# A minibinder interface on a YjgF-family translation initiation inhibitor

The surface covered by the binder comprised an exposed β-strand edge, the helix lying beside it and several surrounding loops. It belonged to a translation initiation inhibitor of the YjgF family from Pseudomonadota, and the binder was a miniprotein of 84 residues.

Target sequence: MSDTAFCDELRDVFRQIERLLVASDAQMDDVIELQMFHVFGSDRLNLDKAGQLAAIARVRDEFFAAPYPIAVELGVATLNPDGGLVEIKAVAFSPER

Starting binder sequence: VSRRRRPLTPREREIVRRFRAAAREIRRELREAADPDEPGAFAIRVELRTPRGETFTIPLPLAGAPGTDEEWDSRDEVRVEAAD

Predicted structure:
């Protein structure tokens, strides 16, 4: 998997998160926290740890503006979904509208 | 003393319904886009918290992950904070 393909999949991920939020009368600026759990140094990805974190940050900045969600990034040995490289938990606060 | 769960309001039920409907569409797209030689890299959980303390959490699989809509729907979580 190239770094370009990794970033493009992450853009799709953020679009999917947005679709879920919009369906629920929320929006991306209602996201208060992003937790990301990484398998670093995977043979699947042509990036080292620093490159993976930089790619994540670059794509994330395309979808969020100030005030930014709290970001948590942790390295893990494996993920429950076999073969996964990153698990993302997005936490949003549903507005009263 | 066991925790009391209150019924969802009509608005909360509508939010859950829309959230699940969108998740089913995305899960279907992820299955249809599957490349058996190149599975997706990302797994996602989206948690929606309400001002009343409810939490609705929906997992989205890796692209190409197995599972029926019913199996994935069963992994949706609705949690209500204790009143006290």
């Amino acid at each position: 998997m190239s770094d370009t393909a990794f970033c493009d999949e992450l853009r799709d991920v953020f679009r999917q998160i947005e679709r879920l939020l919009v369906a629920s009368d929320a929006q991306m600026d209602d996201v208060i926290e992003l937790q990301m759990f990484h398998v670093f140094g995977s043979d699947r990805l042509n990036l080292d740890k620093a490159g993976q974190l930089a790619a994540i940050a670059r794509v994330r900045d395309e979808f969020f503006a100030a005030p930014y969600p709290i970001a948590v990034e942790l390295g893990v040995a494996t993920l429950n979904p076999d073969g996964g490289l990153v698990e993302i938990k997005a936490v949003a606060f549903s507005p009263e509208r | 003393v066991s925790r009391r769960r209150r019924p969802l309001t009509p608005r909360e039920r509508e939010i859950v319904r829309r959230f699940r409907a969108a998740a089913r569409e995305i899960r279907r797209e992820l299955r249809e886009a599957a490349d058996p030689d190149e599975p997706g890299a990302f797994a996602i959980r989206v948690e929606l918290r309400t001002p009343r303390g409810e939490t609705f959490t929906i997992p989205l699989p890796l692209a190409g992950a197995p599972g029926t809509d019913e199996e994935w729907d069963s992994r949706d979580e609705v949690r209500v904070e204790a009143a006290d």

In the starting complex, the binder's first strand, from Phe42 to Arg49, paired with the target's strand edge. The binder's first helix and second strand met the target helix around Leu20, while binder loops reached target Arg44 and Pro81. All structures were predicted, and every outcome came from comparing modelled interfaces rather than from measurement. Each step applied one or more replacements to the binder that was then the running best, initially the starting design.

## The binder's loops and the ends of its first strand

Step 1, p.Leu62Met, had a neutral predicted effect and was not kept. In the loop after the binder's second strand, leucine had rested against target Pro81 and Gly84, whereas methionine reached only Pro81. The contact with Gly84 therefore seemed to contribute little.

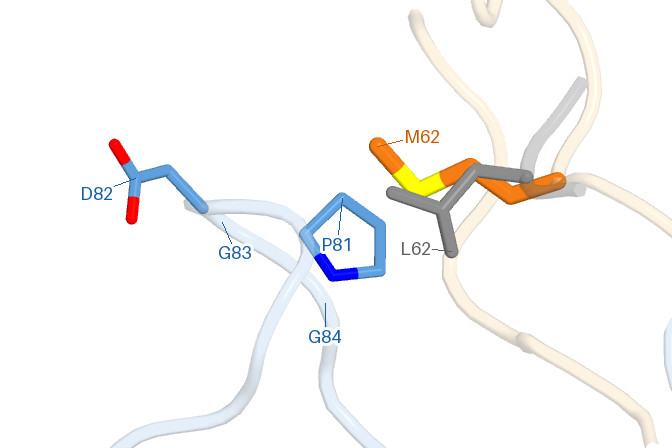
The p.Leu62Met site, with the old side chain in gray, the new one in orange and target Pro81 to Gly84 in blue. The close-ups each come from a single predicted structure, whose polar contacts are dashed; some don't hold up in repeat predictions, and the text doesn't count them.

Step 2 combined p.Phe42Thr/p.Pro51Leu/p.Leu62Ile and gave a design less likely to bind, by the model. Binder Phe42 had filled a largely hydrophobic pocket formed by target Phe6, Glu9, Leu10, Val13, Ile56, Val86 and Ile88. The small, polar threonine added a hydrogen bond to Glu9 but packed only against Glu9 and Val13. Binder residue 51 exchanged target Glu96 for Phe93, and Ile62 retained only target Pro81. The emptied pocket was the most plausible cause, although the replacements were not tested separately.

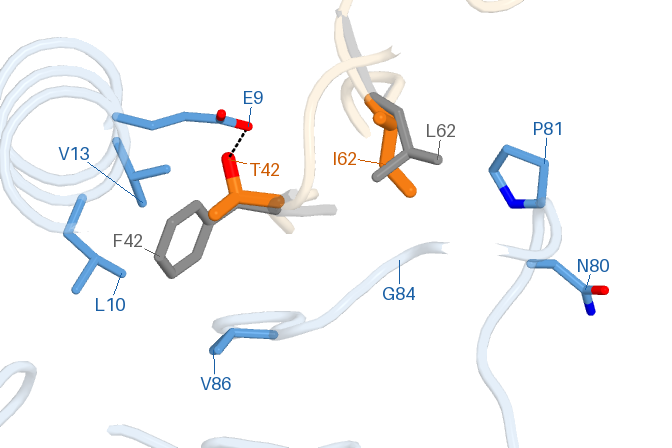
Replacements p.Phe42Thr/p.Leu62Ile, shown with target residues including Glu9, Val13 and Pro81.

## The helical face and the paired strand

With p.Ile26Val in step 3, predicted binding was essentially unchanged. Isoleucine in the binder's first helix had touched target Gln16, Arg19 and Leu20; valine, one carbon smaller, kept only Gln16. Binder Ile58 meanwhile came into contact with target Leu20, which may have offset the loss.

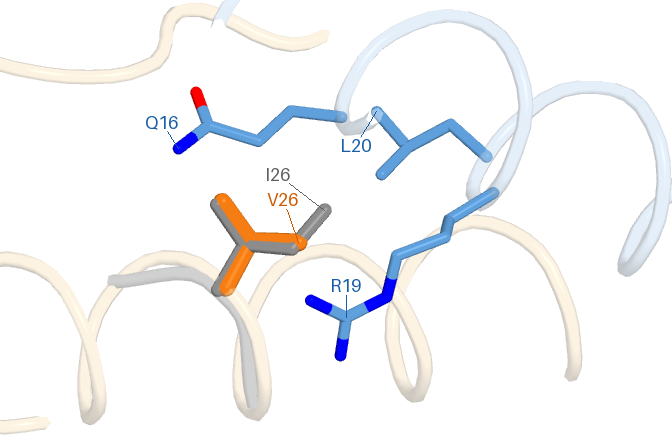
The p.Ile26Val site beside target Gln16, Arg19 and Leu20.

Step 4 introduced p.Arg49Lys, and the model saw no appreciable difference. At the end of the binder's first strand, lysine preserved the main-chain hydrogen bonds to target Ala92 and Ser94 and the packing against Phe93, but lost Val91. Because strand pairing uses backbone atoms, one long, basic side chain could apparently stand in for another.

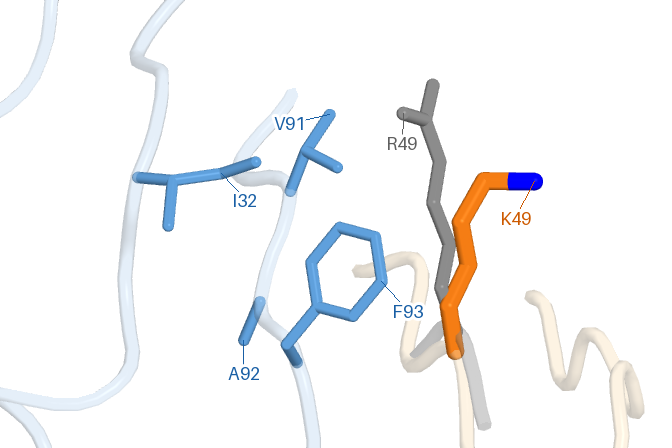
The p.Arg49Lys site with target Ile32, Val91, Ala92 and Phe93.

In step 5, p.Ala22Met left the design about as likely to bind, by the model. Alanine in the binder's first helix had touched only target Leu20, while methionine extended to Arg19 and Ala23 as well. The added packing may have been too superficial to repay the cost of ordering a flexible side chain.

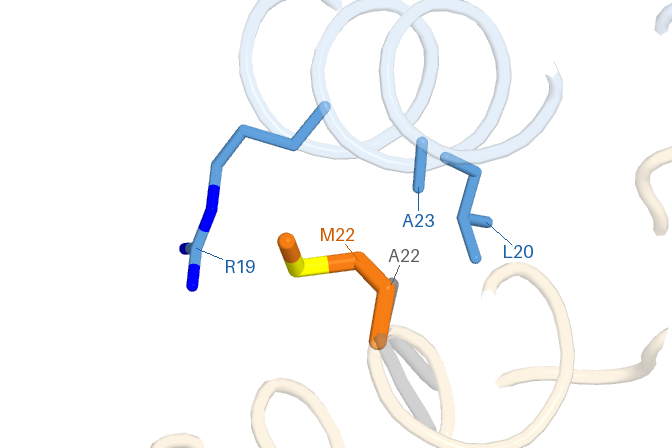
The p.Ala22Met site facing target Arg19, Leu20 and Ala23.

The replacement in step 6, p.Arg45Lys, was also neutral in the prediction. Lysine maintained this strand position's backbone bonds to target Ile88 and Ala90 and its packing against Lys89, and added a salt bridge to Glu87. Surface ion pairs compete with water, which could explain the lack of benefit. The starting design remained the running best.

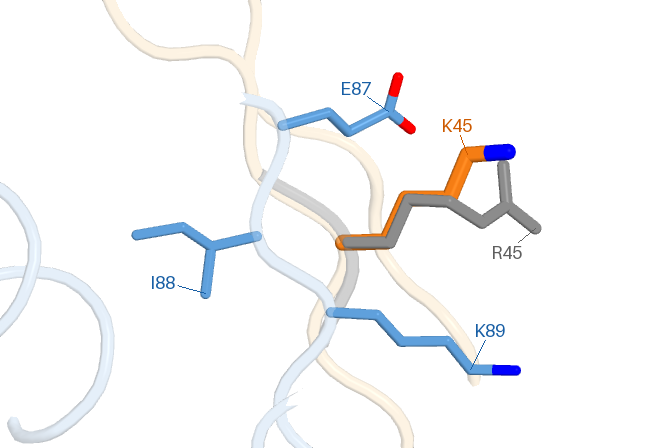
The p.Arg45Lys site alongside target Glu87, Ile88 and Lys89.

## Between the target's helix and strand

For step 7, p.Pro39Asp/p.Phe42Ile/p.Val46Trp, the predicted effect was strongly negative. Binder Asp39 kept the loop's backbone hydrogen bond to target Arg44, and Ile42 held most of the pocket, though not target Ile56. On the binder's first strand, Val46 had packed against target Leu20; tryptophan instead met Leu21, Ala90 and Ala92. A bulky ring between helix and strand may have strained the fit, and isoleucine may have filled the pocket less well, but their shares could not be separated.

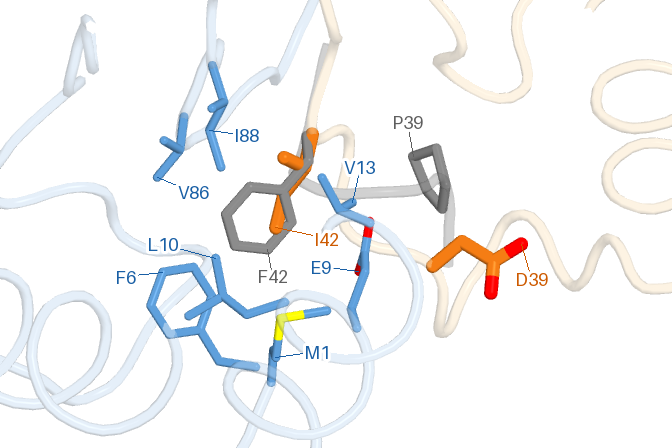
Replacements p.Pro39Asp/p.Phe42Ile, shown with target residues including Phe6, Glu9, Val13 and Ile88.

Step 8 tested p.Leu60Ile, whose predicted effect was positive, and this variant became the running best. Both side chains packed against target Leu20 from the binder's second strand, and binder Leu62 lost its contact with target Gly84, so the contacts did not explain the gain. One possibility was that isoleucine, being β-branched, better suited a strand conformation.

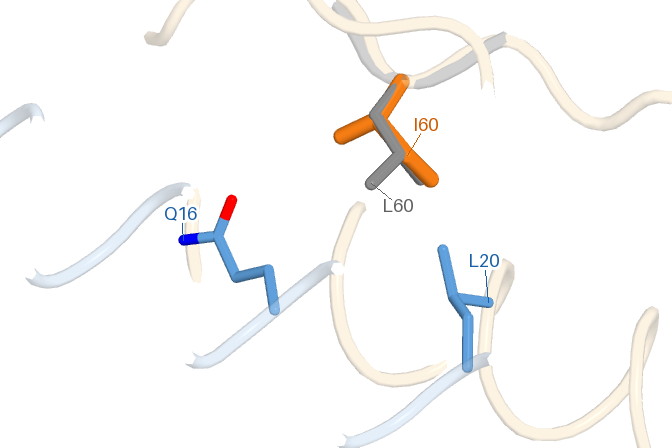
The p.Leu60Ile site near target Gln16 and Leu20.

## The rim of the interface

Step 9 brought p.Glu54Ala/p.Leu62Pro/p.Asp73Glu; the design was more likely to bind, by the model, and all three were carried forward. Binder positions 54, in the second strand, and 73, in the second helix, had no persistent contact with the target before or after. Proline, like leucine, lay against target Pro81. Elsewhere, binder Ala43 regained its packing on target Glu87, and binder Phe42 lost target Ile56. Proline might have stiffened its loop, but no single replacement could be credited.

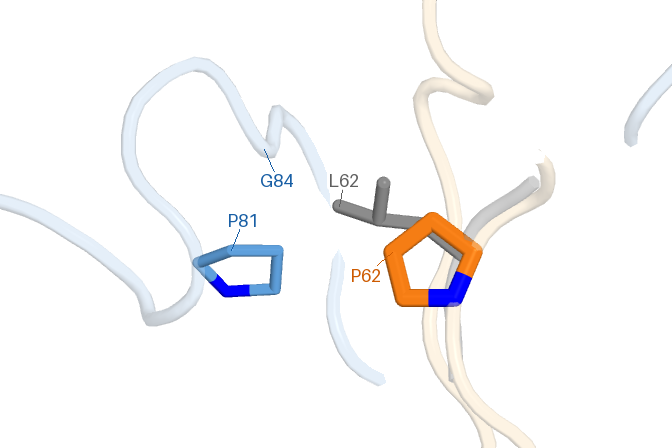
The p.Leu62Pro site with target Pro81 and Gly84.

In step 10, p.Glu38Tyr made no real difference to the prediction and was not retained. Glutamate in the loop before the binder's first strand had only grazed target Arg44, and tyrosine did the same. The ring apparently found no surface on which to settle.

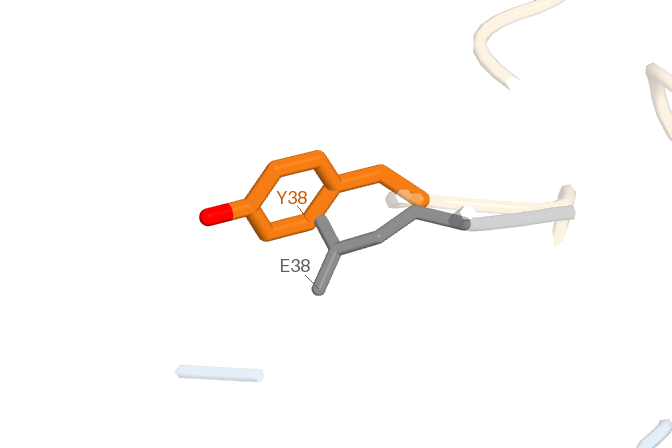
The p.Glu38Tyr site, with no target residue near enough to be drawn.

Step 11, p.Ala23Tyr, had a negative predicted effect. This position in the binder's first helix made only glancing contact with target Leu20 with either side chain. Binder Val46 lost a contact with target Ile17, while binder Phe42 recovered target Ile56. These shifts offered no clear explanation, though the large ring may have crowded the binder's own helix against its strands.

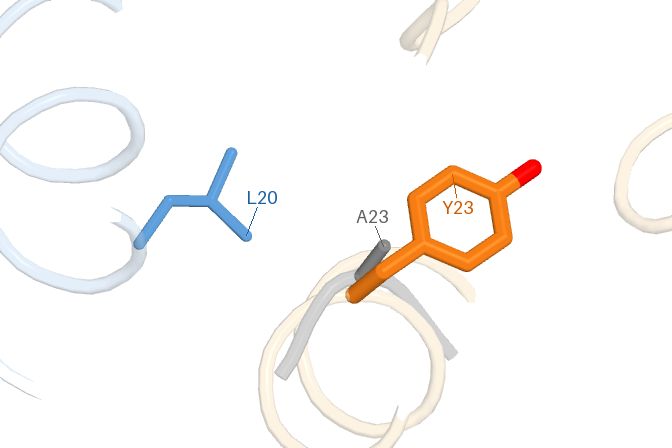
The p.Ala23Tyr site near target Leu20.

After p.Glu38Asp in step 12, predicted binding stayed level. The shorter acid turned a marginal approach to target Arg44 into a salt bridge, and binder Arg45 formed another with target Glu87. As in step 6, extra surface ion pairs brought no evident advantage, and the running best stood.

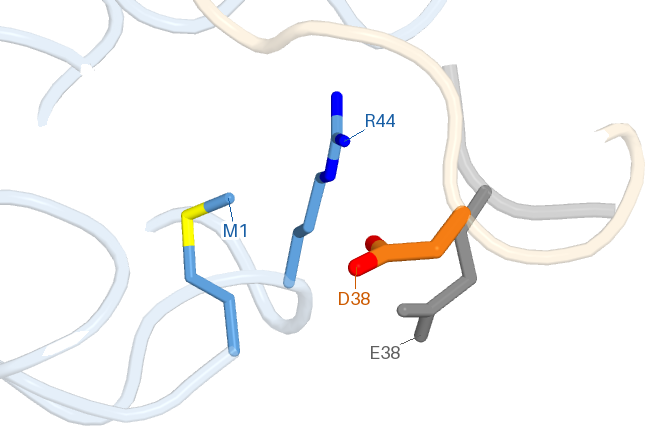
The p.Glu38Asp site with target Met1 and Arg44.

## The entrance to the paired strand and the neighbouring helix

Step 13 made the replacement p.Ala43Gly, which was neutral by the model and was set aside. Glycine gave up alanine's packing against target Glu87 but preserved the backbone bonds to Val86 and Ile88, and binder Phe42 again reached target Ile56. The main chain seemed to matter more here than the methyl group.

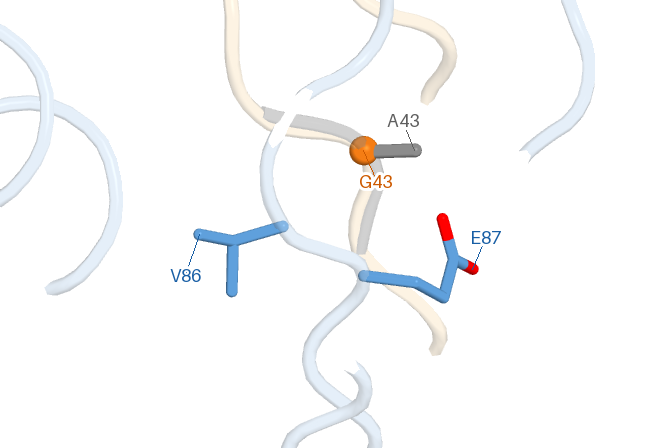
The p.Ala43Gly site beside target Val86 and Glu87.

The combination in step 14, p.Ile26Asp/p.Ala41Tyr/p.Glu47Ser, lowered the modelled likelihood of binding. Binder Asp26 kept target Gln16 and formed a salt bridge with Arg19, but lost isoleucine's packing on Arg19 and Leu20. In the binder loop, Tyr41 added contacts with target Phe6, Glu9 and Arg44. Binder Ser47 maintained strand pairing but lacked glutamate's packing and salt bridge with target Lys89. The losses at positions 26 and 47 may have outweighed the new contacts, although tyrosine itself could have been unfavourable.

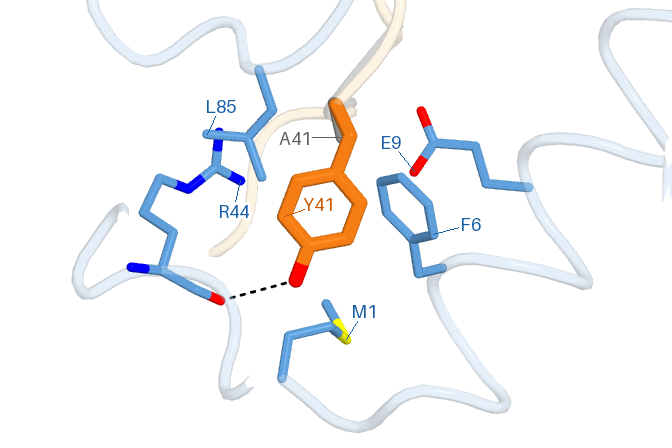
The p.Ala41Tyr site among target Met1, Phe6, Glu9, Arg44 and Leu85.

Step 15 applied p.Ala23Phe/p.Phe42Met/p.Ala43Tyr, with a negative predicted effect. Binder Phe23, like alanine, scarcely reached target Leu20, and binder Tyr43 reproduced the contacts of the alanine it replaced. Binder Met42 remained in the pocket but no longer touched target Ile88, and binder Gly40 lost its backbone bond to target Arg44. Poorer pocket filling was a reasonable inference, but step 11 suggested that a ring at position 23 could also have been responsible.

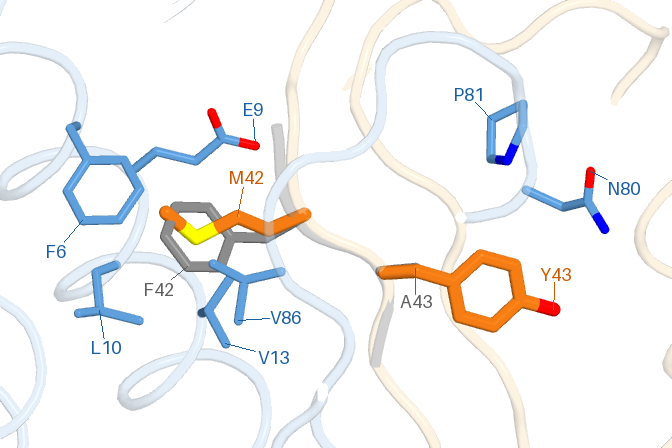
Replacements p.Phe42Met/p.Ala43Tyr, shown with target residues including Phe6, Val13, Pro81 and Val86.

## The surface around target Leu20 and Asp25

With p.Ile58Val in step 16, the design was more likely to bind, by the model, and became the running best. Isoleucine in the binder's second strand had made no lasting contact, whereas valine packed against target Leu20. Binder Arg45 and Val46 lost their packing on target Lys89 and Ile17, respectively. The smaller residue, still β-branched, may have let the strand settle closer to the target helix.

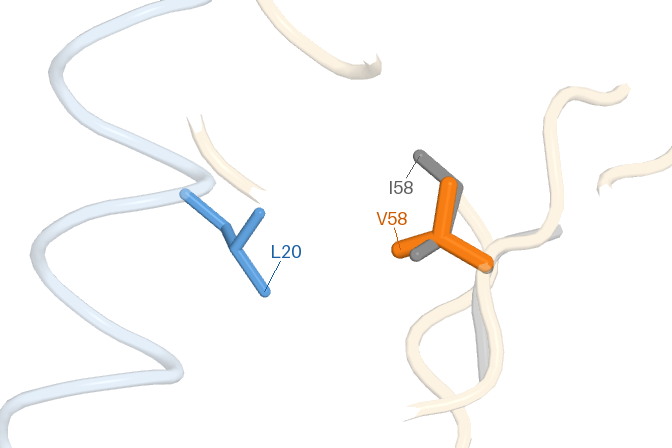
The p.Ile58Val site near target Leu20.

Step 17, p.Arg11Tyr/p.Glu38Ile/p.Ala43Met, left the prediction much the same and was not adopted. In the binder's first helix, Tyr11 exchanged arginine's salt bridge to target Asp25 for a hydrogen bond and still lay against target Arg97. Binder Ile38 lost glutamate's faint contacts, and Met43 made the same ones as alanine. New contacts from binder Ile15 to target Asp25 and from binder Arg45 to target Glu87 may have compensated for any loss.

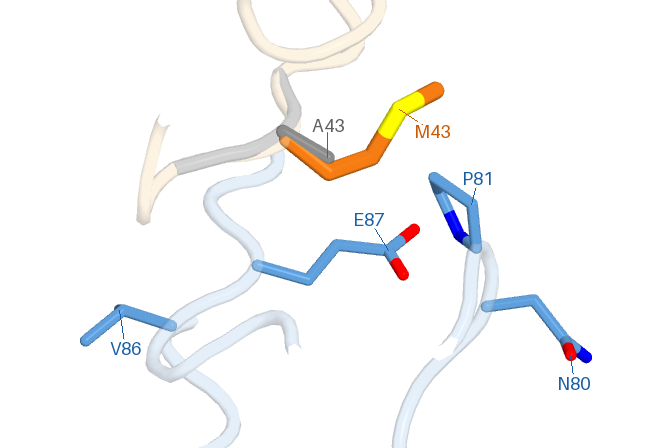
The p.Ala43Met site with target Asn80, Pro81, Val86 and Glu87.

In step 18, p.Arg18Phe/p.Glu25Trp/p.Ile60Gln made binding far less likely, by the model. Binder Arg18 had packed against target Ala23 and formed a salt bridge with Asp25; phenylalanine merely brushed Ala23. Binder Trp25 lost glutamate's slight contact with target Arg19, and binder Gln60 put a polar amide near target Leu20, which isoleucine had by then touched only lightly. Binder Ala22 and Val58 also came away from Leu20, and binder Pro66 from target Pro81. The lost charge pair and a loosened hydrophobic cluster could both have contributed.

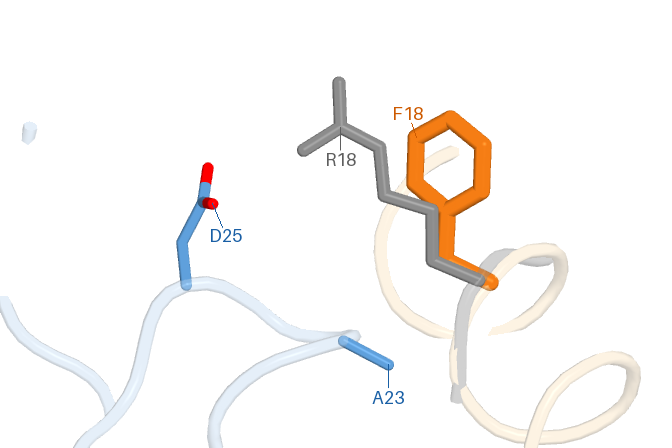
The p.Arg18Phe site beside target Ala23 and Asp25.

## The outer face of the paired strand

Step 19 introduced p.Arg45Val, with a neutral predicted effect, and the running best was unchanged. Valine kept the backbone bonds to target Ile88 and Ala90 and restored packing against Lys89. Together with step 6, this suggested that binder position 45 contributed chiefly through its main chain.

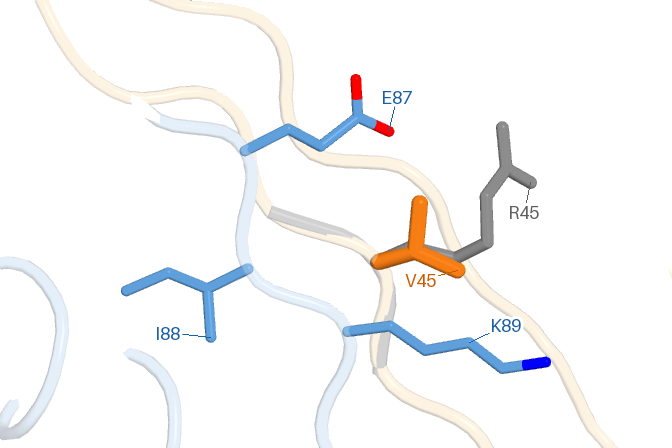
The p.Arg45Val site alongside target Glu87, Ile88 and Lys89.

## The interface as a whole

The best design overall was that of step 16, carrying p.Glu54Ala/p.Ile58Val/p.Leu60Ile/p.Leu62Pro/p.Asp73Glu. By the model, it was far more likely to bind than the starting design, and its interface was predicted with confidence.

Final binder sequence: VSRRRRPLTPREREIVRRFRAAAREIRRELREAADPDEPGAFAIRVELRTPRGATFTVPIPPAGAPGTDEEWESRDEVRVEAAD

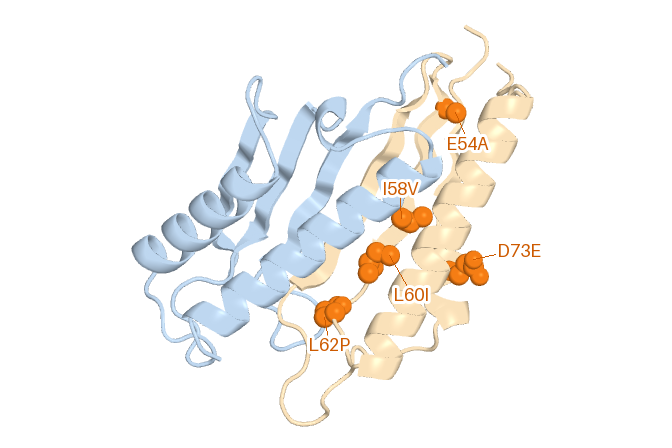
The final complex, with the target in pale blue, the binder in pale orange and side chains that differ from the start as orange spheres.

The predictions favoured a binder whose backbone at positions 41, 43, 45, 47 and 49 paired with the target from Leu85 to Ser94. Side chains along this strand had some latitude: glycine at 43, lysine or valine at 45 and lysine at 49 were all tolerated. Phenylalanine was the best-supported choice at binder position 42, since every variant lacking it fared worse, although each carried other replacements too.

Around target Leu20, the predictions favoured compact hydrophobic residues, particularly the β-branched binder Val58 and Ile60, each beneficial as a single replacement. The best design also held Pro62 against target Pro81 and retained complementary charges, with binder Arg11 and Arg18 facing target Asp25, binder Glu29 facing target Arg19, and binder Glu47 facing target Lys89. Further surface salt bridges brought no predicted gain.

The model disfavoured tyrosine in place of the small binder Ala23. On the less certain evidence of combined replacements, it also argued against tryptophan at binder position 46, polar residues at 26 and 60, and removal of the charges at 18 and 47.